Designing a minibinder against an acyl carrier protein

The surface this binder covers is a largely helical patch on an acyl carrier protein from Hyphomicrobiales, where exposed hydrophobic side chains lie among acidic ones, next to a loop bearing an arginine. All structures and effects on binding described here come from computed models of the complex, with nothing measured.

The target sequence is: MSDVSQRLMQLLEKQTGKSFADLDPATEFEAMGIDSFDFIELLFLIEDEFGVEIDYRANDVASRLKRVGDVVAIVEERVAAKDEGMMMGALPAAAS

The starting binder, 94 residues long, is: SVMAEAYPLVRLLVGGDEETLRAASRRLHELGREVGRDPRLREALRNFEELLRYFDETIELMRRGASPAEIDGASIEARIYFFASKRAYEKAMN

Computed backbone of the complex, before any changes:
Amino acid sequence: MSDVSQRLMQLLEKQTGKSFADLDPATEFEAMGIDSFDFIELLFLIEDEFGVEIDYRANDVASRLKRVGDVVAIVEERVAAKDEGMMMGALPAAAS
Amino acid sequence: SVMAEAYPLVRLLVGGDEETLRAASRRLHELGREVGRDPRLREALRNFEELLRYFDETIELMRRGASPAEIDGASIEARIYFFASKRAYEKAMN
Repeated sequence: MSDVSQRLMQLLEKQTGKSFADLDPATEFEAMGIDSFDFIELLFLIEDEFGVEIDYRANDVASRLKRVGDVVAIVEERVAAKDEGMMMGALPAAAS
Repeated sequence: SVMAEAYPLVRLLVGGDEETLRAASRRLHELGREVGRDPRLREALRNFEELLRYFDETIELMRRGASPAEIDGASIEARIYFFASKRAYEKAMN
């Protein structure tokens, strides 16, 4: 289980009040009791936890990020991009 | 808390009808005034005011028979600003 997956599991447990001993990437958020409304709050929590930005406004987000693994992949991508930008030192202006 | 009371009201944007949302709006406006009484909550208030603006716009679009896309667009903004307000509220109260 990746660091992102573990920290995401902790956020999900906080949001739902449920314990998730084995977070399966194939698990759908709806099956965990997280609907499209609750999902917006989850994305805010993720942004705070990982220091990344996620666009909340596209219907694509809700339809594309149905499973735990989908969110893990997006977060890992955003974290990697943030780390590369910091290493290069000169590219953060492109994100504004 | 104010945000705990607001949460189920804002949630009514998912599937709620115009009449239900009008009642929720009245209570949400009262809650916004409560947020505004605490100077520590200025960022939460700014976001709460945007929530109220888009919540009421959603109701008006429904009344006018606007397209589902227009209604959904305003509804999404209201929900985003609610969670932005909630985040600011929680940080200020920590």

The binder meets the target mainly through its first and fourth helices. Each trial edits the current lead, which at first is this starting design. Edited residues always belong to the binder, and the residues they touch belong to the target.

Trial 1 puts asparagine in place of Arg11 and methionine in place of Lys86. Arg11 forms salt bridges with the target's Asp35 and Asp38 and rests on Phe37, while Lys86 pairs with Glu41. The edits are expected to reduce affinity, and the lead stands. Asn11 keeps only the Phe37 contact, and Met86 scarcely reaches Glu41. Removing positive charges that face an acidic surface is the likely cost.

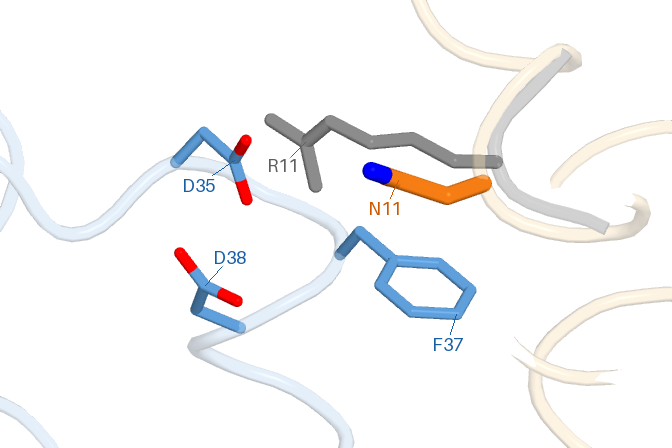
Asparagine (orange) in place of Arg11 (gray), with the target's Asp35, Phe37 and Asp38 (blue). These views use one predicted model apiece and draw its polar contacts as dashes; the text counts only contacts that most of the models share.

Trial 2 has phenylalanine in place of Tyr7 and leucine in place of Phe83. Tyr7 lies against Phe37 and hydrogen-bonds to Asp38; Phe83 spans Phe37, Ile40, Glu41 and Phe44. Affinity is expected to drop sharply, so neither edit is kept. The model finds no reliable pose from which to read contacts. Losing the tyrosine hydroxyl could matter, as could trading a broad ring for a smaller side chain.

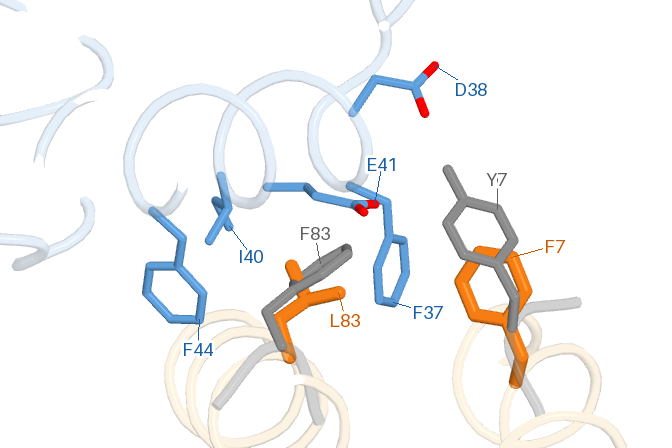
Leucine in place of Phe83 and phenylalanine in place of Tyr7, with the target's Phe37, Asp38, Ile40, Glu41 and Phe44.

Trial 3 places lysine in place of both Glu77 and Arg87. Glu77 forms a salt bridge with the target's Arg57, and Arg87 lies on Phe44 while pairing with Glu47 and Asp48. This pair is expected to reduce affinity and is dropped. The pose is uncertain, but a lysine at 77 would set like charge against Arg57, a plausible source of trouble.

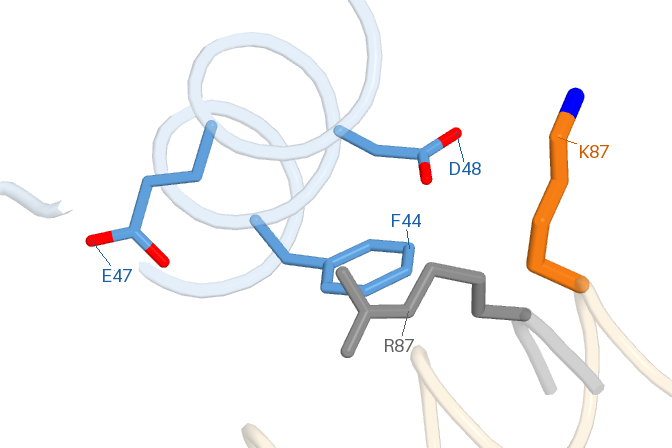
Lysine in place of Arg87, with the target's Phe44, Glu47 and Asp48.

Trial 4 uses tryptophan in place of Tyr7 and valine in place of Arg11. The old residues both touch Phe37 and make polar links to Asp38, with Arg11 also reaching Asp35. A reduction in affinity is expected, leaving the lead unchanged. No dependable pose emerges. Valine cannot form salt bridges and tryptophan may fit poorly, though their effects cannot be separated.

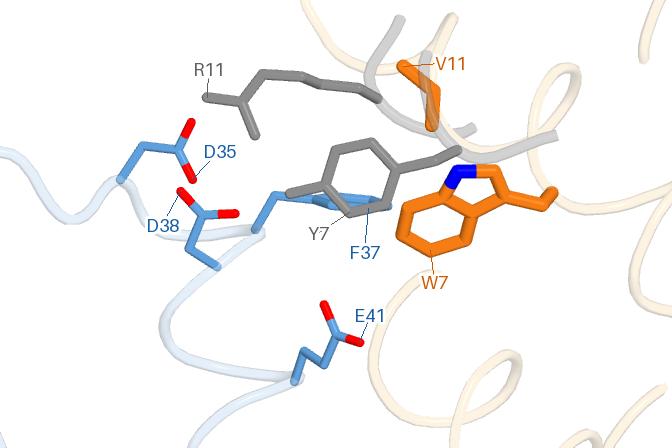
Valine in place of Arg11 and tryptophan in place of Tyr7, with the target's Asp35, Phe37, Asp38 and Glu41.

In trial 5, alanine goes in place of Glu77, the partner of Arg57, and aspartate in place of Arg87, the partner of Phe44, Glu47 and Asp48. These edits are expected to lower affinity and are set aside. Again the placement is doubtful. Alanine has no charge to offer Arg57, and aspartate would probably be repelled by the target's carboxylates.

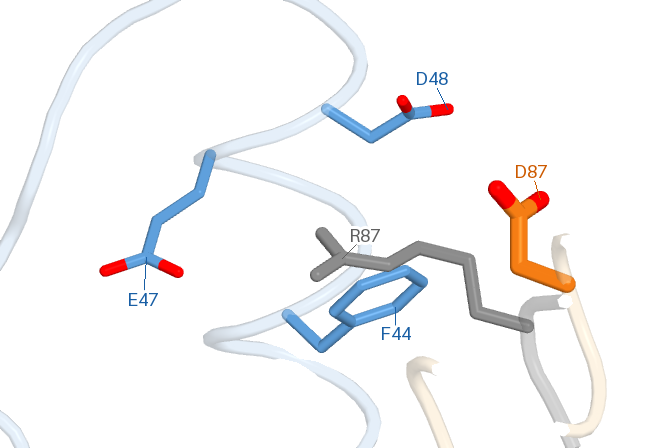
Aspartate in place of Arg87, with the target's Phe44, Glu47 and Asp48.

Trial 6 introduces histidine in place of Arg87 and arginine in place of Lys91. Both old residues pair with Asp48, and Arg87 also meets Glu47 and Phe44. Affinity is expected to stay about the same, and the lead is retained. His87 packs against Phe44 and Leu45 and hydrogen-bonds to Glu41, while Arg91 makes no lasting contact. The histidine's new interactions may offset the lost salt bridges.

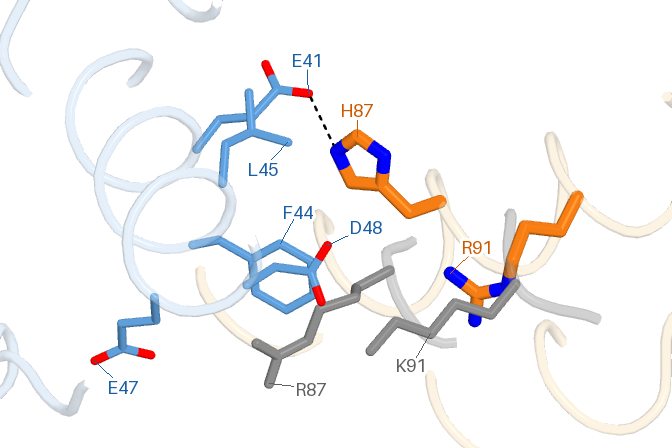
Histidine in place of Arg87 and arginine in place of Lys91, with the target's Glu41, Phe44, Leu45, Glu47 and Asp48.

Trial 7 brings phenylalanine in place of Arg11, which touches Asp35, Phe37 and Asp38, and valine in place of Ala84, which touches Phe44. The result is expected to bind less tightly and is discarded. Phe11 still meets Phe37 and Val84 still meets Phe44, but the salt bridges at 11 disappear, as does the one from the binder's Lys86 to Glu41. Extra hydrophobic bulk seems a poor exchange for them.

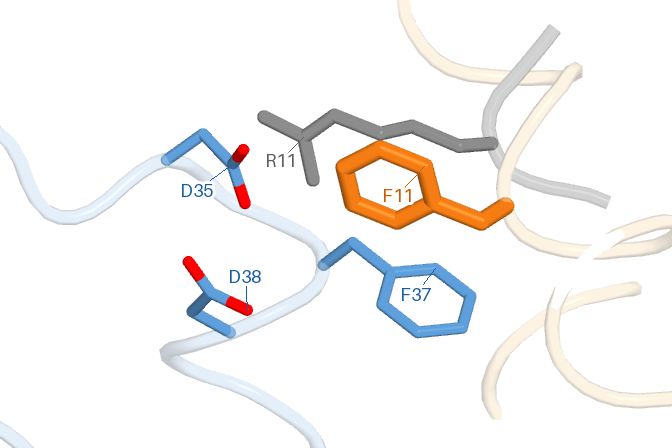
Phenylalanine in place of Arg11, with the target's Asp35, Phe37 and Asp38.

Trial 8 puts alanine in place of Val10 and leucine in place of Phe82, both of which pack against Phe37. Reduced affinity is expected, so the lead holds. Leu82 keeps its contact, whereas Ala10 only grazes the ring. The smaller side chains probably enclose Phe37 less snugly.

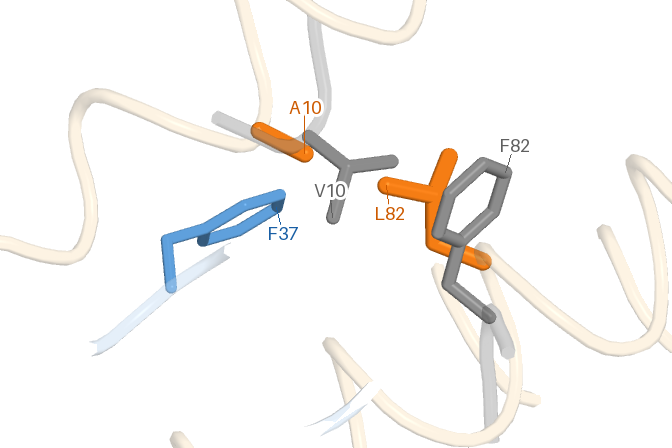
Leucine in place of Phe82 and alanine in place of Val10, with the target's Phe37.

Trial 9 has isoleucine in place of Val14, a loop residue touching Phe37, and lysine in place of Arg87, which meets Phe44, Glu47 and Asp48. Little change in affinity is expected, and the edits are not adopted. Ile14 stays on Phe37; Lys87 keeps Phe44 and Asp48 but lets go of Glu47. Lysine thus appears tolerable here, which points to the charge reversal at 77 as the likelier problem in trial 3.

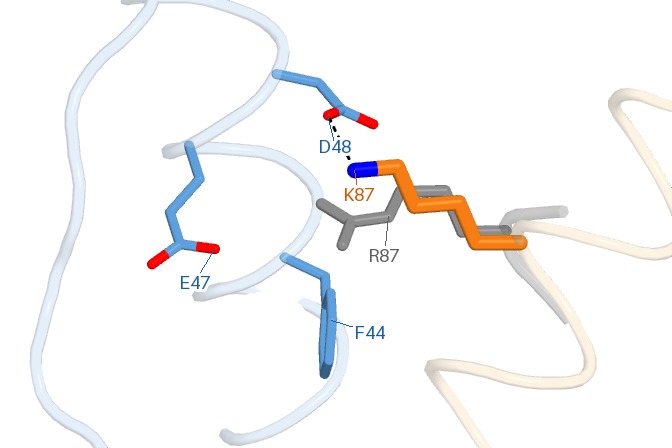
Lysine in place of Arg87, with the target's Phe44, Glu47 and Asp48.

Trial 10 uses methionine in place of Arg79 and tryptophan in place of Phe83. Arg79 touches only Phe37, while Phe83 covers Phe37, Ile40, Glu41 and Phe44. The pair is expected to enhance affinity greatly, and this design becomes the current lead. Met79 reaches Ser36, Phe37 and Ile40, and Trp83 keeps the old ring's partners. The binder's Ile76 now meets Ala58 and Val61, although the Tyr7 hydrogen bond and Lys86 salt bridge are lost. A flexible, uncharged side chain plausibly suits this hydrophobic spot better than arginine, but the larger ring may contribute too.

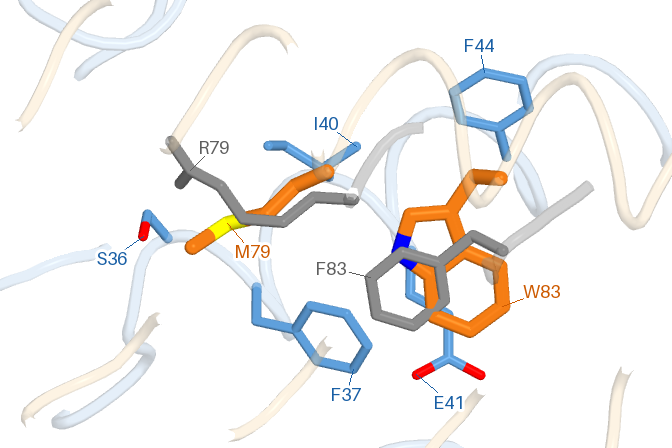
Tryptophan in place of Phe83 and methionine in place of Arg79, with the target's Ser36, Phe37, Ile40, Glu41 and Phe44.

In trial 11, valine goes in place of Arg11 and glutamine in place of Ile80. Arg11 still meets Asp35, Phe37 and Asp38, and Ile80 nestles among Ile40, Phe44, Tyr56 and Arg57. A large loss of affinity is expected, and the current lead stays. The model cannot place this binder with confidence. Besides removing salt bridges, the edits would push a polar amide into mostly hydrophobic surroundings, which is probably costly.

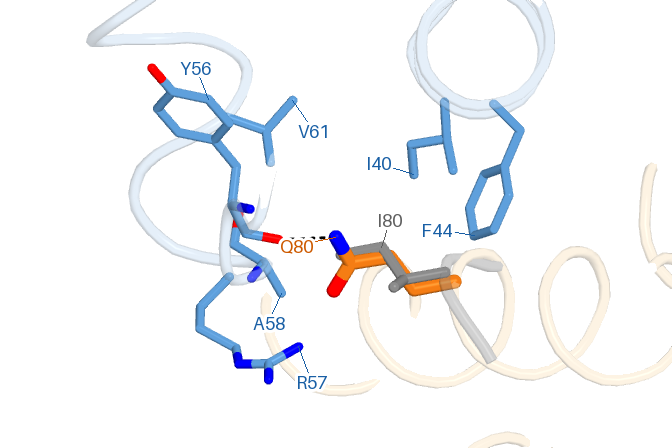
Glutamine in place of Ile80, with the target's Ile40, Phe44, Tyr56, Arg57, Ala58 and Val61.

Trial 12 brings valine in place of Ile76, which touches Ala58 and Val61, and leucine in place of Ala84, which touches Phe44. The edits are expected to reduce affinity and go no further. Val76 no longer reaches Val61. Leu84 meets Phe44, but the binder's Ile80 loses that ring and Arg87 loses a hydrogen bond to its backbone. Valine may be too short, and leucine may crowd its neighbors.

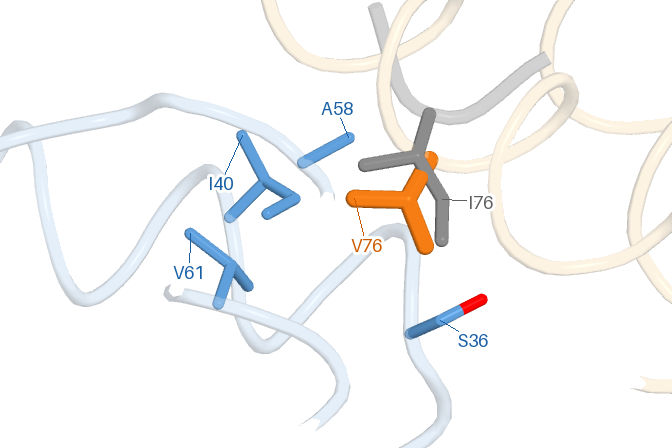
Valine in place of Ile76, with the target's Ser36, Ile40, Ala58 and Val61.

Trial 13 puts methionine in place of Phe82 and isoleucine in place of Arg87. Phe82 rests on Phe37; Arg87 packs against Phe44, bonds to its backbone and pairs with Glu47 and Asp48. Expected affinity falls steeply, so the current lead is kept. Met82 has no stable contact, Ile87 retains only the packing on Phe44, and the binder's Glu77 loses its salt bridge to Arg57. Unlike histidine or lysine, isoleucine offers no polar substitute, which may compound the loss at Phe37.

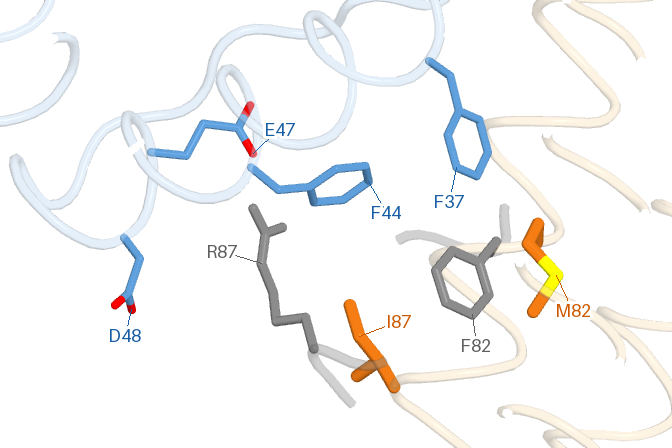
Isoleucine in place of Arg87 and methionine in place of Phe82, with the target's Phe37, Phe44, Glu47 and Asp48.

Trial 14 introduces tyrosine in place of Val10, which packs against Phe37, and aspartate in place of Gly73, which just brushes Ala58. Weaker binding is expected, and both edits are dropped. The pose shifts: Tyr10 touches Phe37 and hydrogen-bonds to Glu41, while Asp73 finds no steady partner. The binder's Tyr7 and Arg11 leave Phe37 and engage Glu41, and Arg11 gives up Asp35. The bulky tyrosine may displace the first helix, so that new contacts come at the price of old ones.

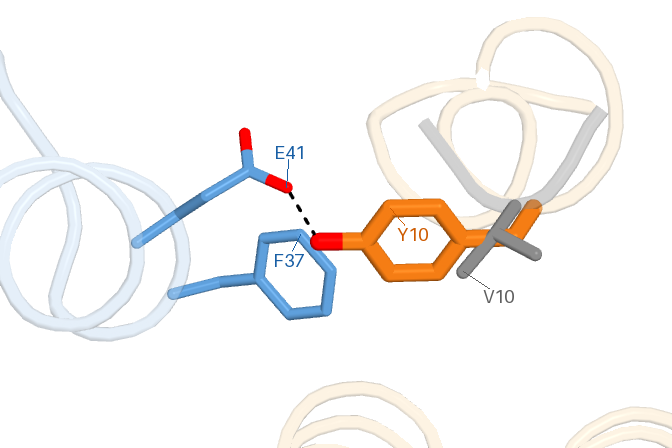
Tyrosine in place of Val10, with the target's Phe37 and Glu41 and the old binder laid onto the new pose.

Trial 15 has phenylalanine in place of both Asp72 and Trp83. Asp72 makes no consistent contact, while Trp83 covers Phe37, Ile40, Glu41 and Phe44. These edits are expected to enhance affinity, and the design becomes the current lead. Phe72 packs against Ser36 and Val61, and Phe83 keeps the tryptophan's partners. The binder's Tyr7 now hydrogen-bonds to Glu41, and Val14 touches Phe37. Extending the hydrophobic face at 72 is a likely benefit, though neither edit is tested alone. Tryptophan at 83 appears dispensable, which hints that Met79 matters in trial 10.

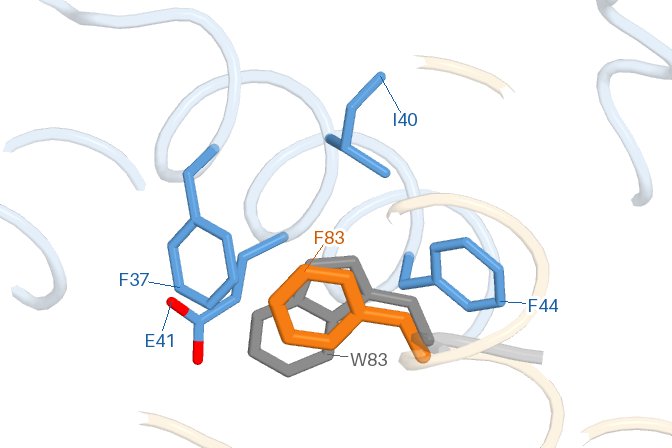
Phenylalanine in place of Trp83, with the target's Phe37, Ile40, Glu41 and Phe44.

Trial 16 uses phenylalanine in place of Glu77 and aspartate in place of Arg87. Glu77 pairs with Arg57, touches Ala58 and bonds to its backbone; Arg87 holds Phe44, Glu47 and Asp48. The pair is expected to reduce affinity greatly and is not kept. Phe77 hardly reaches Arg57, Asp87 has no steady contact, and the binder's Val14, Phe72 and Ile80 each lose some packing. As in trial 5, giving up complementary charges at both positions is the probable cause.

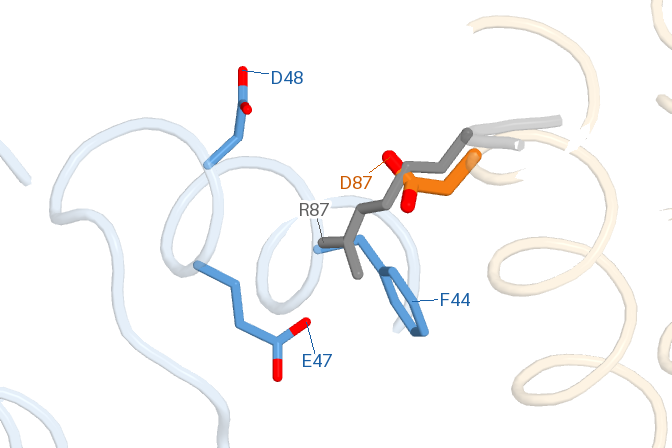
Aspartate in place of Arg87, with the target's Phe44, Glu47 and Asp48.

The best design overall comes from trial 15 and differs from the start only by phenylalanine in place of Asp72 and methionine in place of Arg79. Its interface is modelled with confidence, and its affinity is expected to be far higher than the starting binder's.

Its sequence is: SVMAEAYPLVRLLVGGDEETLRAASRRLHELGREVGRDPRLREALRNFEELLRYFDETIELMRRGASPAEIFGASIEAMIYFFASKRAYEKAMN

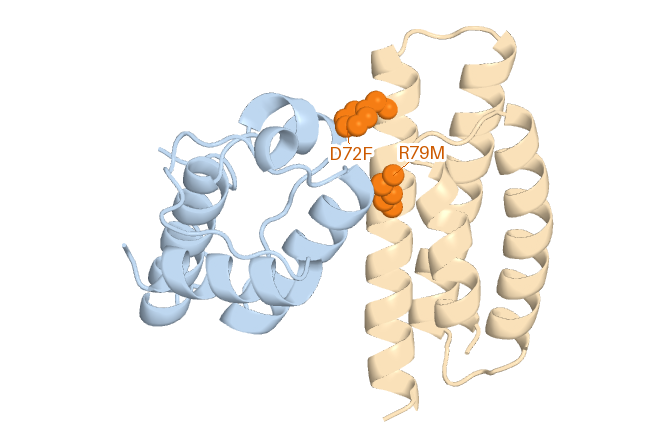
The whole final complex, with the target in pale blue, the binder in pale orange and the side chains that differ from the start as orange spheres.

For this target, the predictions favor a close-fitting hydrophobic core bordered by complementary charges, though paired edits leave each position's share uncertain. The target's Phe37 is best enclosed by the binder's Tyr7, Val10, Arg11, Val14, Met79 and Phe82, with an aromatic ring at 83 stretching across to Ile40 and Phe44. Ile80 covers Ile40 and Tyr56, Phe72 and Ile76 extend the packing to Val61, and a small Ala84 sits beside Phe44.

At the rim, the models favor arginine at 11 for the target's Asp35 and Asp38, glutamate at 77 for Arg57, and a tyrosine hydroxyl at 7 near Glu41. Position 87 suits a side chain that can lie on Phe44 while bonding to a nearby carboxylate: arginine, or apparently lysine or histidine. The predictions argue against like charges facing each other, purely hydrophobic replacements for the charged residues at 11, 77 and 87, a polar group at 80, smaller side chains in the core, and extra bulk at 10 or 84.